# Shaping a minibinder for an HxlR-type target

A lone phenylalanine, flanked by two arginines, stands out in this binding site. The target is an HTH HxlR-type domain-containing protein from Actinomycetes, possibly one domain of it, and its partner is a helical minibinder of 86 residues. Every structure and outcome here is a prediction, with no experimental measurement behind it.

Target sequence: MSPTNTAVSPPVAAPIPEGPCGDDDCGIRDVLDRLGDKWTVLVVVELAKGVRRFRELERAIPGISQRMLTLTTKRLWRDGLVERTVYPTIPPQVEYRLTPVGRSLSDVVNGLADWSREHKDAIATARSDWDAAQEPRR

Starting binder: GDELERRAYEVIDRHDAAVLSARSDEEWERLKERAGRDLYRELGADLDPEEQLLAYSLFEVSFGVPEGDPEEQARRARRFLARVRQ

A model of the two together, with the target as the first chain:
């Protein structure tokens, strides 16, 4: 190993990093399962904008049913990602907000969205080039 | 807090898993109605109108009923309570 300066030299060969969690189950599969759920992501993204009531979430997420929104918010609440507050007025009012852990997840989601936005055209072009290079359809 | 709230949530919690396991919006509505009927039955007819409305409101928000026009909310509550009394 030839050190060159303090900014760039690893003076000792570092072990090759294991995967993102090493040998342990760090919970990444559970997180990926959550991120694969369209409704979960859309609710988290909306709540990152501020505190919302149930109808505000429903209106902000076209196509979500009351059943799916209820299920999604309860899952997030059970996981400690969302806080649910009930005001027992008439009519009752319910507010949803991200917890600090939920906020950190929304930052990861937004980072993924930014990456996707930056690269989507390049990915589409590569896919199109691949498809065009395959054998002619029968 | 309130003893009424505690009793209401005991009933609601017994139905929670079934309602949230519904496979369609129609089944979800039917299972919610069953839970609401049990709530009224177990809390009893001795609740005054404000207590009945509070118990109904706790039931509705427990299953994610959206906030809305107060008049629409009151109409839903009256229709439900009328059906339960049949």
């Amino acid at each position: 190993m030839s050190p060159t300066n303090t900014a760039v030299s690893p003076p000792v060969a570092a072990p090759i990093p294991e995967g993102p969690c090493g040998d342990d189950d760090c919970g990444i599969r559970d997180v990926l399962d959550r991120l694969g759920d369209k409704w979960t992501v859309l609710v988290v993204v909306e709540l990152a904008k501020g505190v919302r009531r149930f109808r505000e979430l429903e209106r902000a997420i076209p196509g979500i049913s009351q059943r799916m929104l209820t299920l999604t918010t309860k899952r997030l609440w059970r996981d400690g990602l969302v806080e649910r507050t009930v005001y027992p007025t008439i009519p009752p009012q319910v507010e949803y907000r991200l917890t600090p852990v939920g906020r950190s997840l929304s930052d990861v989601v937004n980072g993924l969205a930014d990456w996707s936005r930056e690269h989507k055209d390049a990915i589409a072009t590569a896919r199109s080039d691949w498809d065009a290079a395959q054998e002619p359809r029968r | 807090g309130d003893e009424l709230e505690r009793r209401a949530y005991e009933v609601i919690d017994r139905h929670d898993a079934a309602v949230l396991s519904a496979r369609s919006d129609e089944e979800w509505e039917r299972l919610k109605e069953r839970a609401g009927r049990d709530l009224y039955r177990e809390l009893g007819a001795d609740l005054d109108p404000e207590e009945q409305l509070l118990a109904y409101s706790l039931f509705e928000v427990s299953f994610g009923v959206p906030e809305g026009d107060p008049e629409e909310q009151a109409r839903r509550a009256r229709r439900f309570l009328a059906r339960v009394r049949q």

Each step edits the best design so far and is compared with it. Edited positions always belong to the binder.

## Step 1: Position 20

Applied to this binder, tyrosine in place of Leu20 is predicted to be detrimental to binding. The first-helix leucine rests against target Lys74. With tyrosine, the binder has no reliable placement, so contacts cannot explain the loss.

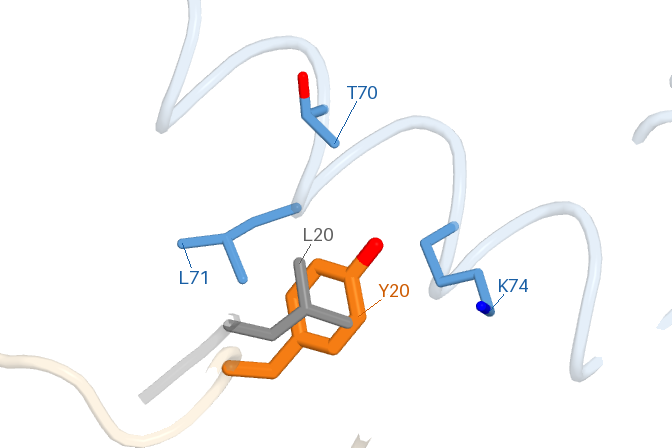
Tyrosine in place of Leu20 near target Thr70, Leu71 and Lys74, with the old side chain gray, the new orange and target residues blue. In every panel, a dashed line is a polar contact in that particular model; a bond that most other predictions lack is treated as absent in the text.

## Step 2: Positions 53, 57 and 67

What phenylalanine in place of Leu53, leucine in place of Ser57 and arginine in place of Glu67 do is sharply reduce predicted binding. The originals meet target Ile90, Pro92 and Arg55, respectively, and the variant finds no convincing fit. Crowding or repulsion between arginines could contribute.

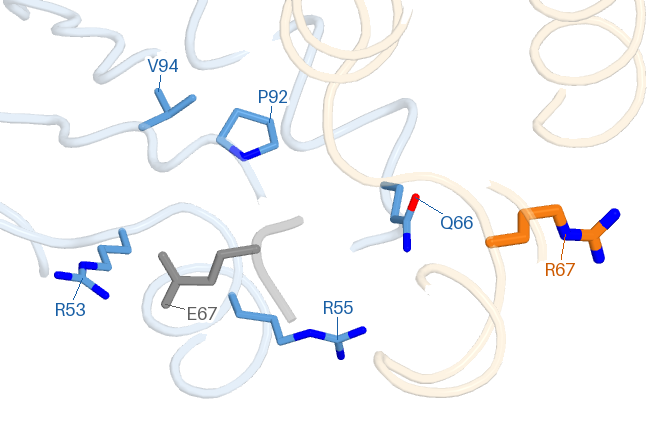
Arginine in place of Glu67, overlaid on the earlier pose near target Arg53 and Arg55.

## Step 3: Positions 5, 20 and 65

With arginine in place of Glu5, tyrosine in place of Leu20 and glycine in place of Val65, the predicted interface is likely better. Tyr20 spreads across target Thr70, Leu71 and Lys74. Arg5 brushes the target loop around Pro88, and Gly65 grazes target Phe54 and Arg55.

All three carry forward. Since tyrosine alone fares worse, the gain appears to need at least one of its companions.

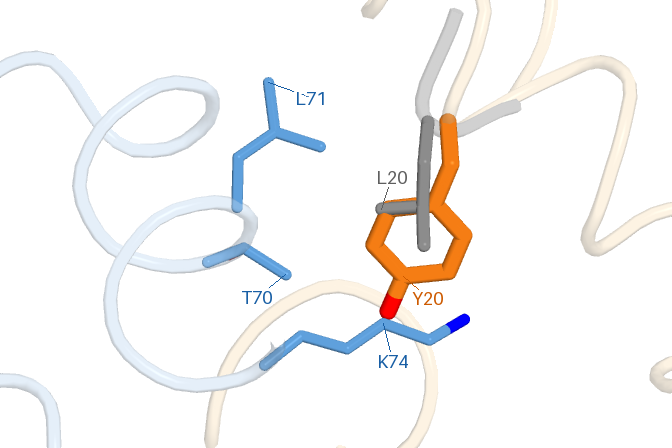
Tyrosine in place of Leu20 beside target Thr70, Leu71 and Lys74.

## Step 4: Position 24

Leucine in place of Ser24 probably leaves the binder holding on much less tightly, according to the prediction. This loop serine only skims target Arg67, and the variant lacks a dependable pose. A small polar residue may support the loop between Ala22 and Asp25, both of which engage that arginine.

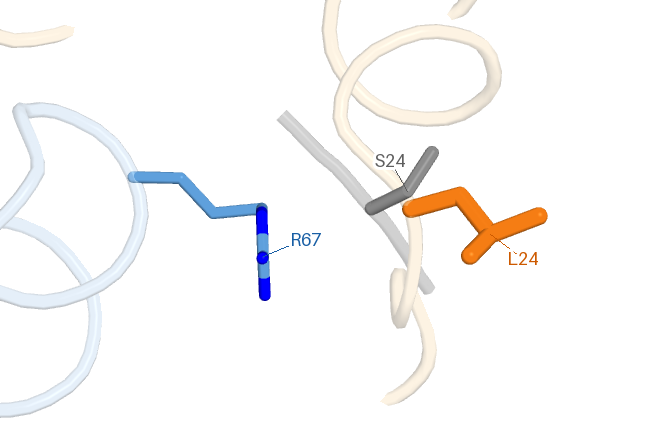
Leucine in place of Ser24 near target Arg67.

## Step 5: Positions 24, 25, 63 and 67

With tryptophan in place of Ser24, serine in place of Asp25, glutamine in place of Phe63 and phenylalanine in place of Glu67, predicted affinity goes far down. No clear pose emerges. The edits remove the acid that pairs with target Arg67 and the one beside target Arg55, plausibly a poor trade on this basic surface.

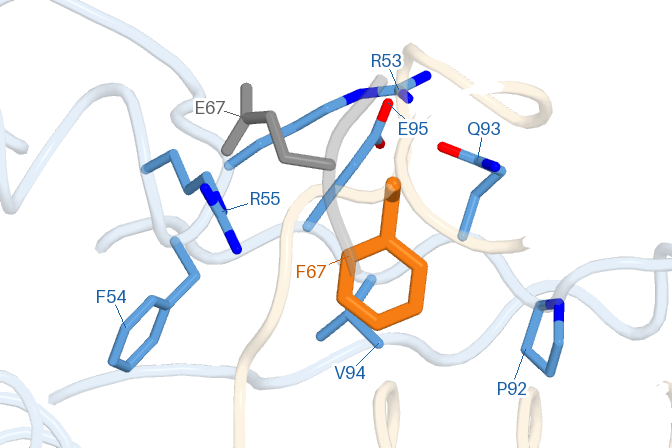
Phenylalanine in place of Glu67, overlaid on the earlier pose near target Phe54 and Arg55.

## Step 6: Positions 60, 67 and 73

Grafting on threonine in place of Glu60, aspartate in place of Glu67 and phenylalanine in place of Gln73 improves the modelled grip. Glu67 simply leans on target Arg55, whereas the shorter Asp67 also hydrogen-bonds to the target backbone at Phe54, Arg55 and Val94, and its own backbone bonds to that of target Pro92.

In the fourth helix, Phe73 covers target Ile90, Pro91 and Pro92, a nonpolar patch suited to a ring, where glutamine reaches only Pro91. Thr60 just grazes target Pro92. All three are kept.

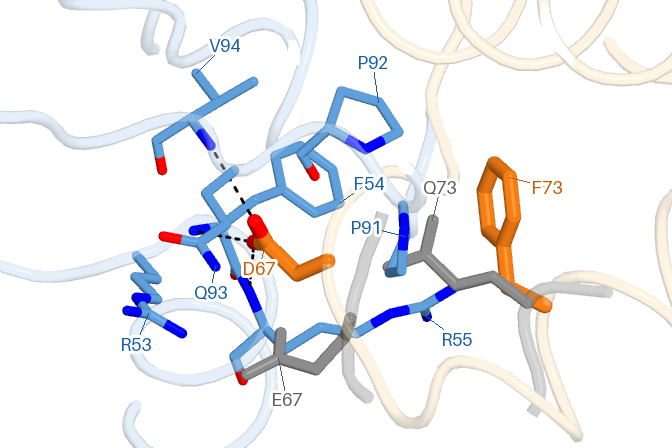
Aspartate in place of Glu67 and phenylalanine in place of Gln73 among target Phe54, Arg55, Pro91, Pro92 and Val94.

## Step 7: Positions 16, 20, 22 and 23

Isoleucine in place of Asp16, leucine in place of Tyr20, valine in place of Ala22 and threonine in place of Arg23 are together predicted to be highly detrimental. The originals line the target helix bearing Arg67 and Lys74. The variant has no trustworthy placement, and no single edit can be blamed.

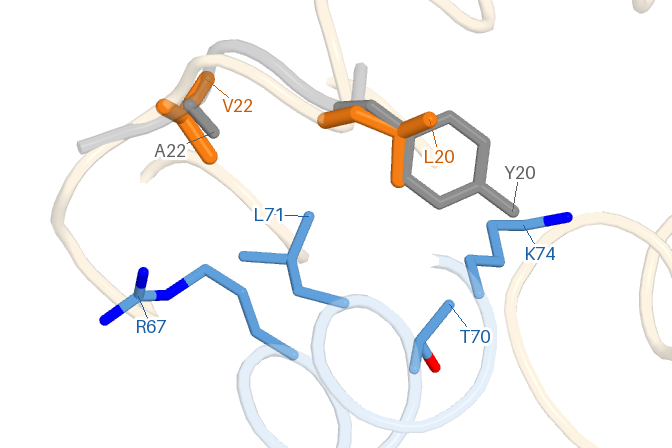
Leucine in place of Tyr20 and valine in place of Ala22 near target Arg67, Leu71 and Lys74.

## Step 8: Positions 20, 28, 65 and 73

Leucine in place of Tyr20, phenylalanine in place of Trp28, serine in place of Gly65 and glutamine in place of Phe73 greatly reduce expected binding. Leu20 loses target Thr70, and Gln73 gives up target Ile90 and Pro92. Phe28 retains the tryptophan's contacts and Ser65 the glycine's, so reduced coverage at 20 and 73 is one possible explanation.

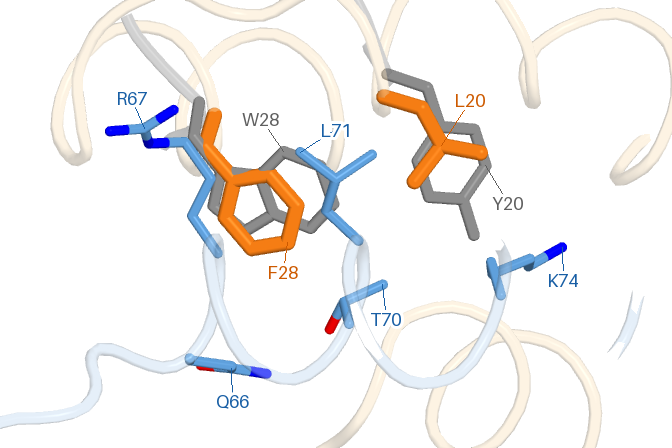
Leucine in place of Tyr20 and phenylalanine in place of Trp28 beside target Arg67, Thr70 and Lys74.

## Step 9: Positions 32, 67 and 70

With arginine in place of Lys32, glutamate in place of Asp67 and isoleucine in place of Pro70, the modelled interface is likely far worse. Arg32 loses a faint contact with target Gln66, while Ile70 still meets target Pro91. The clearest change is that Glu67 makes none of aspartate's backbone bonds, perhaps because it is a carbon too long.

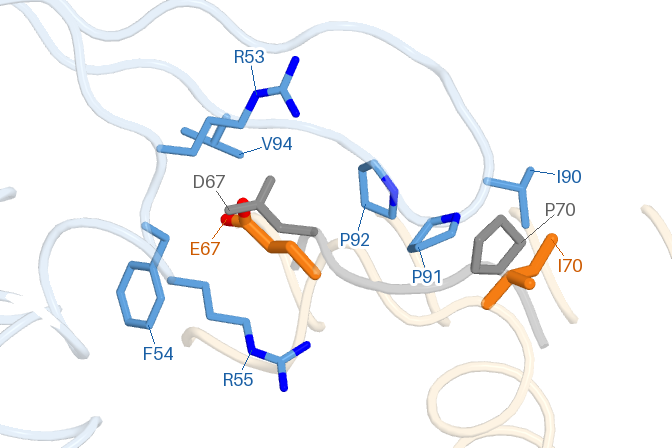
Glutamate in place of Asp67 and isoleucine in place of Pro70 near target Phe54, Arg55 and Pro91.

## Step 10: Positions 22, 28 and 73

Tryptophan in place of Ala22, aspartate in place of Trp28 and asparagine in place of Phe73 probably leave the modelled binder much less tightly bound. No credible pose remains. Two rings that cover target surface become small polar groups, while a bulky one arrives where the binder's backbone bonds to target Arg67.

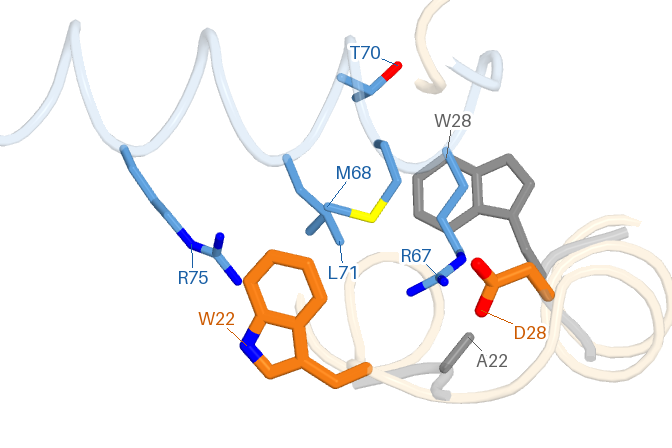
Tryptophan in place of Ala22 and aspartate in place of Trp28, overlaid on the earlier pose near target Arg67 and Thr70.

## Step 11: Position 67

Predicted affinity with threonine in place of Asp67 goes down. Threonine merely brushes target Arg55, the backbone hydrogen bonds disappear, and neighboring Pro66 loses target Phe54 and Val94. This isolated edit suggests that a short polar side chain is not enough without the carboxylate.

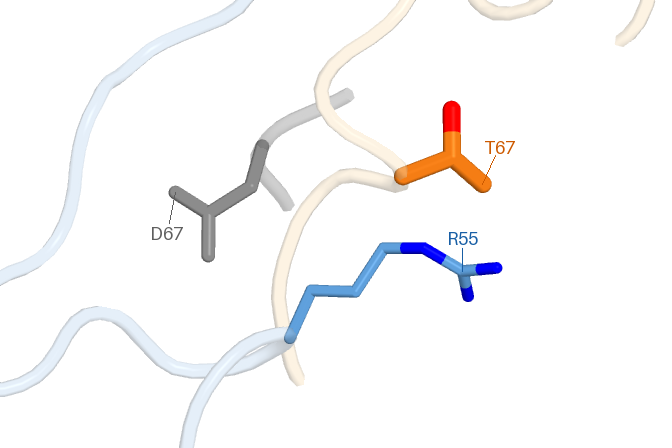
Threonine in place of Asp67 near target Arg55, with the old binder overlaid on the new pose.

## Step 12: Positions 20, 65 and 67

Grafting on leucine in place of Tyr20, alanine in place of Gly65 and glutamate in place of Asp67 loosens the predicted grip. Ala65 gains packing against target Phe54, but Pro66 loses it. Leu20 misses target Thr70, and glutamate again lacks the backbone bonds, a loss the added methyl apparently cannot offset.

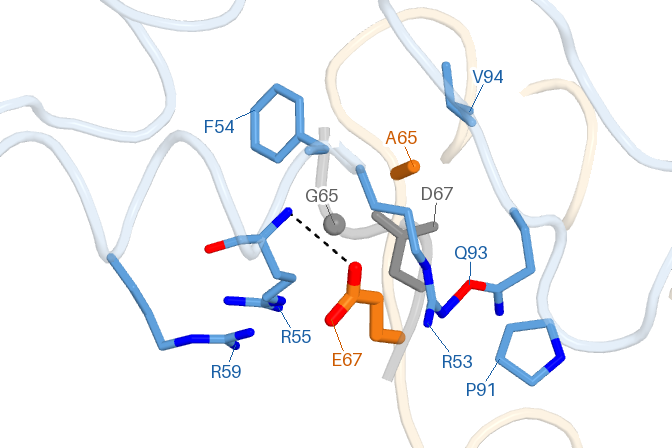
Glutamate in place of Asp67 and alanine in place of Gly65 near target Phe54, Arg55 and Val94.

## Step 13: Position 16

Applied to this binder, alanine in place of Asp16 is predicted to be beneficial, and it carries forward. The salt bridge to target Lys74 disappears, and alanine makes no steady contact, so the contacts do not explain the gain. Alanine's stronger preference for helices may steady the first helix.

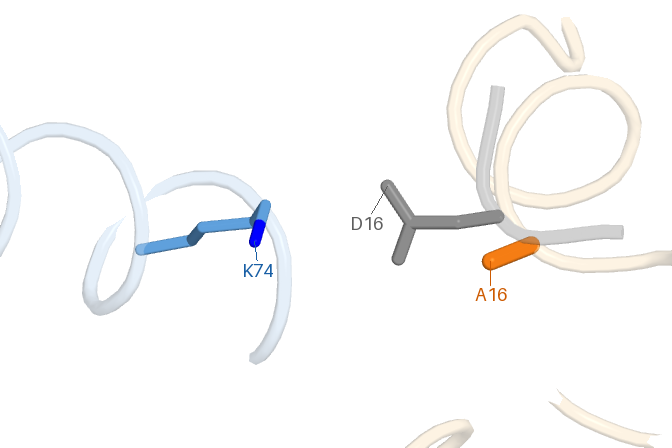
Alanine in place of Asp16 near target Lys74.

## Step 14: Positions 25, 53, 62 and 70

Isoleucine in place of Asp25, serine in place of Leu53, asparagine in place of Ser62 and arginine in place of Pro70 steeply reduce computed binding. The binder has no settled placement. Isoleucine cannot reproduce Asp25's bonds to target Ser65 and Arg67, and polar residues may poorly suit target Ile90 and Pro91.

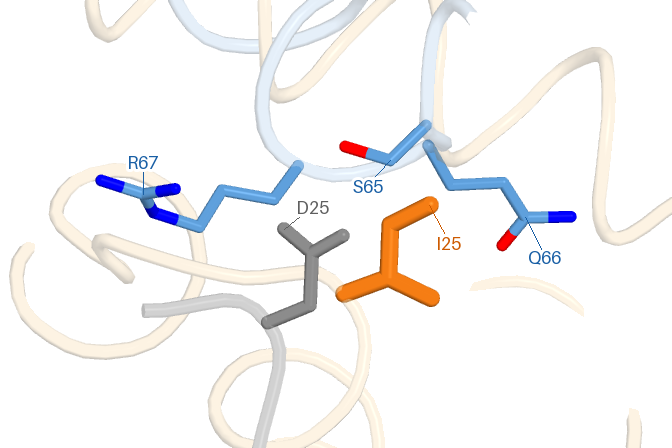
Isoleucine in place of Asp25, overlaid on the earlier pose near target Ser65 and Arg67.

## Step 15: Positions 20, 67 and 73

With leucine in place of Tyr20, glutamate in place of Asp67 and glutamine in place of Phe73, the predicted interface is likely much worse. Leu20 keeps tyrosine's current partners, target Leu71 and Lys74. The backbone bonds at 67 vanish and Gln73 reaches only target Pro91, making those two the likelier causes.

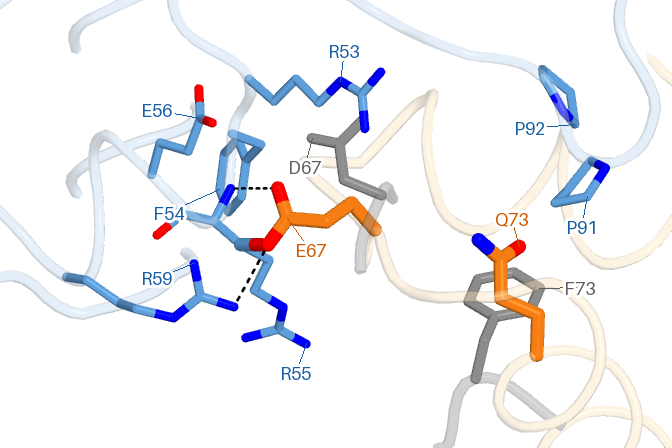
Glutamate in place of Asp67 and glutamine in place of Phe73 near target Arg55, Pro91 and Pro92.

## Step 16: Positions 11, 50, 58 and 59

Isoleucine in place of Val11, leucine in place of Glu50, alanine in place of Leu58 and leucine in place of Phe59 probably tighten modelled binding, and all four stay. Only Leu50 reaches the target, lightly touching Ile90. The contacts explain little, and changes in the binder's own packing may matter.

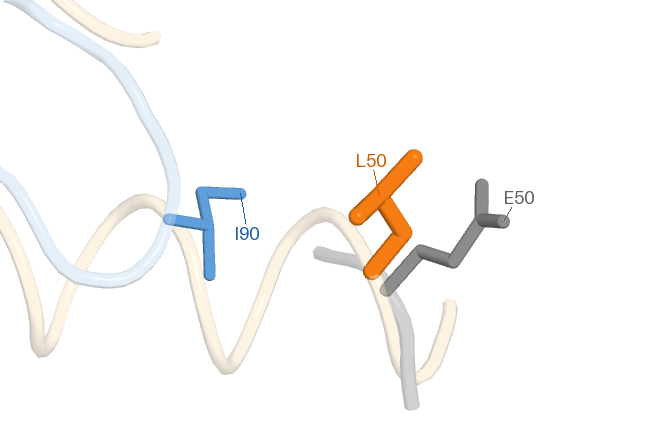
Leucine in place of Glu50 near target Ile90.

## Step 17: Position 24

Predicted affinity with isoleucine in place of Ser24 goes far down. Serine's light contact with target Arg67 gives way to an uncertain pose. As with leucine, a bulky nonpolar side chain seems ill suited to this loop.

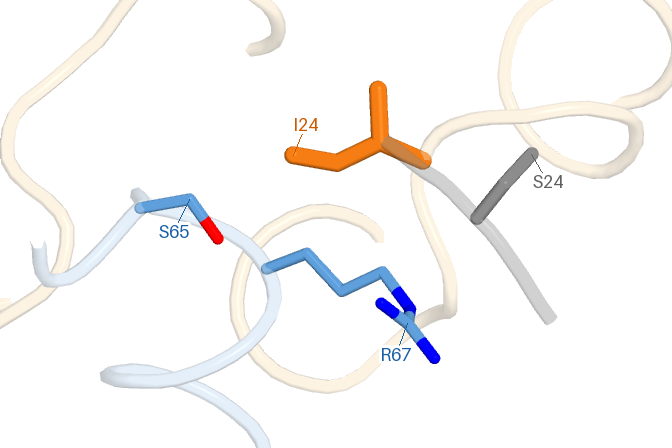
Isoleucine in place of Ser24, overlaid on the earlier pose near target Ser65 and Arg67.

## What this target wants

The best design overall comes from step 16 and combines the edits of steps 3, 6, 13 and 16. It is predicted to bind far better than the start, with a confidently modelled interface.

Final binder: GDELRRRAYEIIDRHAAAVYSARSDEEWERLKERAGRDLYRELGADLDPLEQLLAYSALTVSFGGPDGDPEEFARRARRFLARVRQ

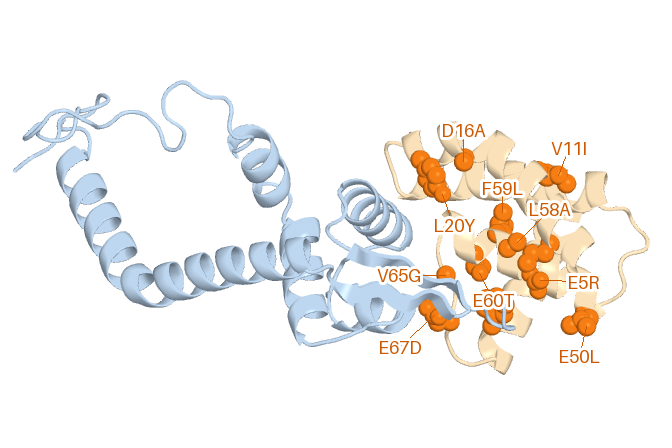
The final complex, with the target pale blue, the binder pale orange and side chains that differ from the start as orange spheres.

The predictions favor well-placed acids. Binder Asp67 bonds to the target backbone at Phe54 and Arg55, Asp25 engages target Ser65 and Arg67, and the never-edited Glu72 pairs with target Arg55. A salt bridge is not always worth keeping, however, as alanine is preferred at binder position 16.

They also favor broad nonpolar cover. Binder Leu53, Val61, Pro66, Pro70 and Phe73 gather around the target's proline-rich loop and nearby residues, while Tyr20 and Trp28 lie along the target helix from Arg67 to Lys74. Support for the rings comes from grouped edits, and Tyr20 depends on its context.

The clearest things to avoid are bulky nonpolar residues at binder position 24 and threonine at 67. Variants that put glutamate back at 67, remove Asp25 or put a polar residue back at 73 are also consistently disfavored, though always alongside other edits.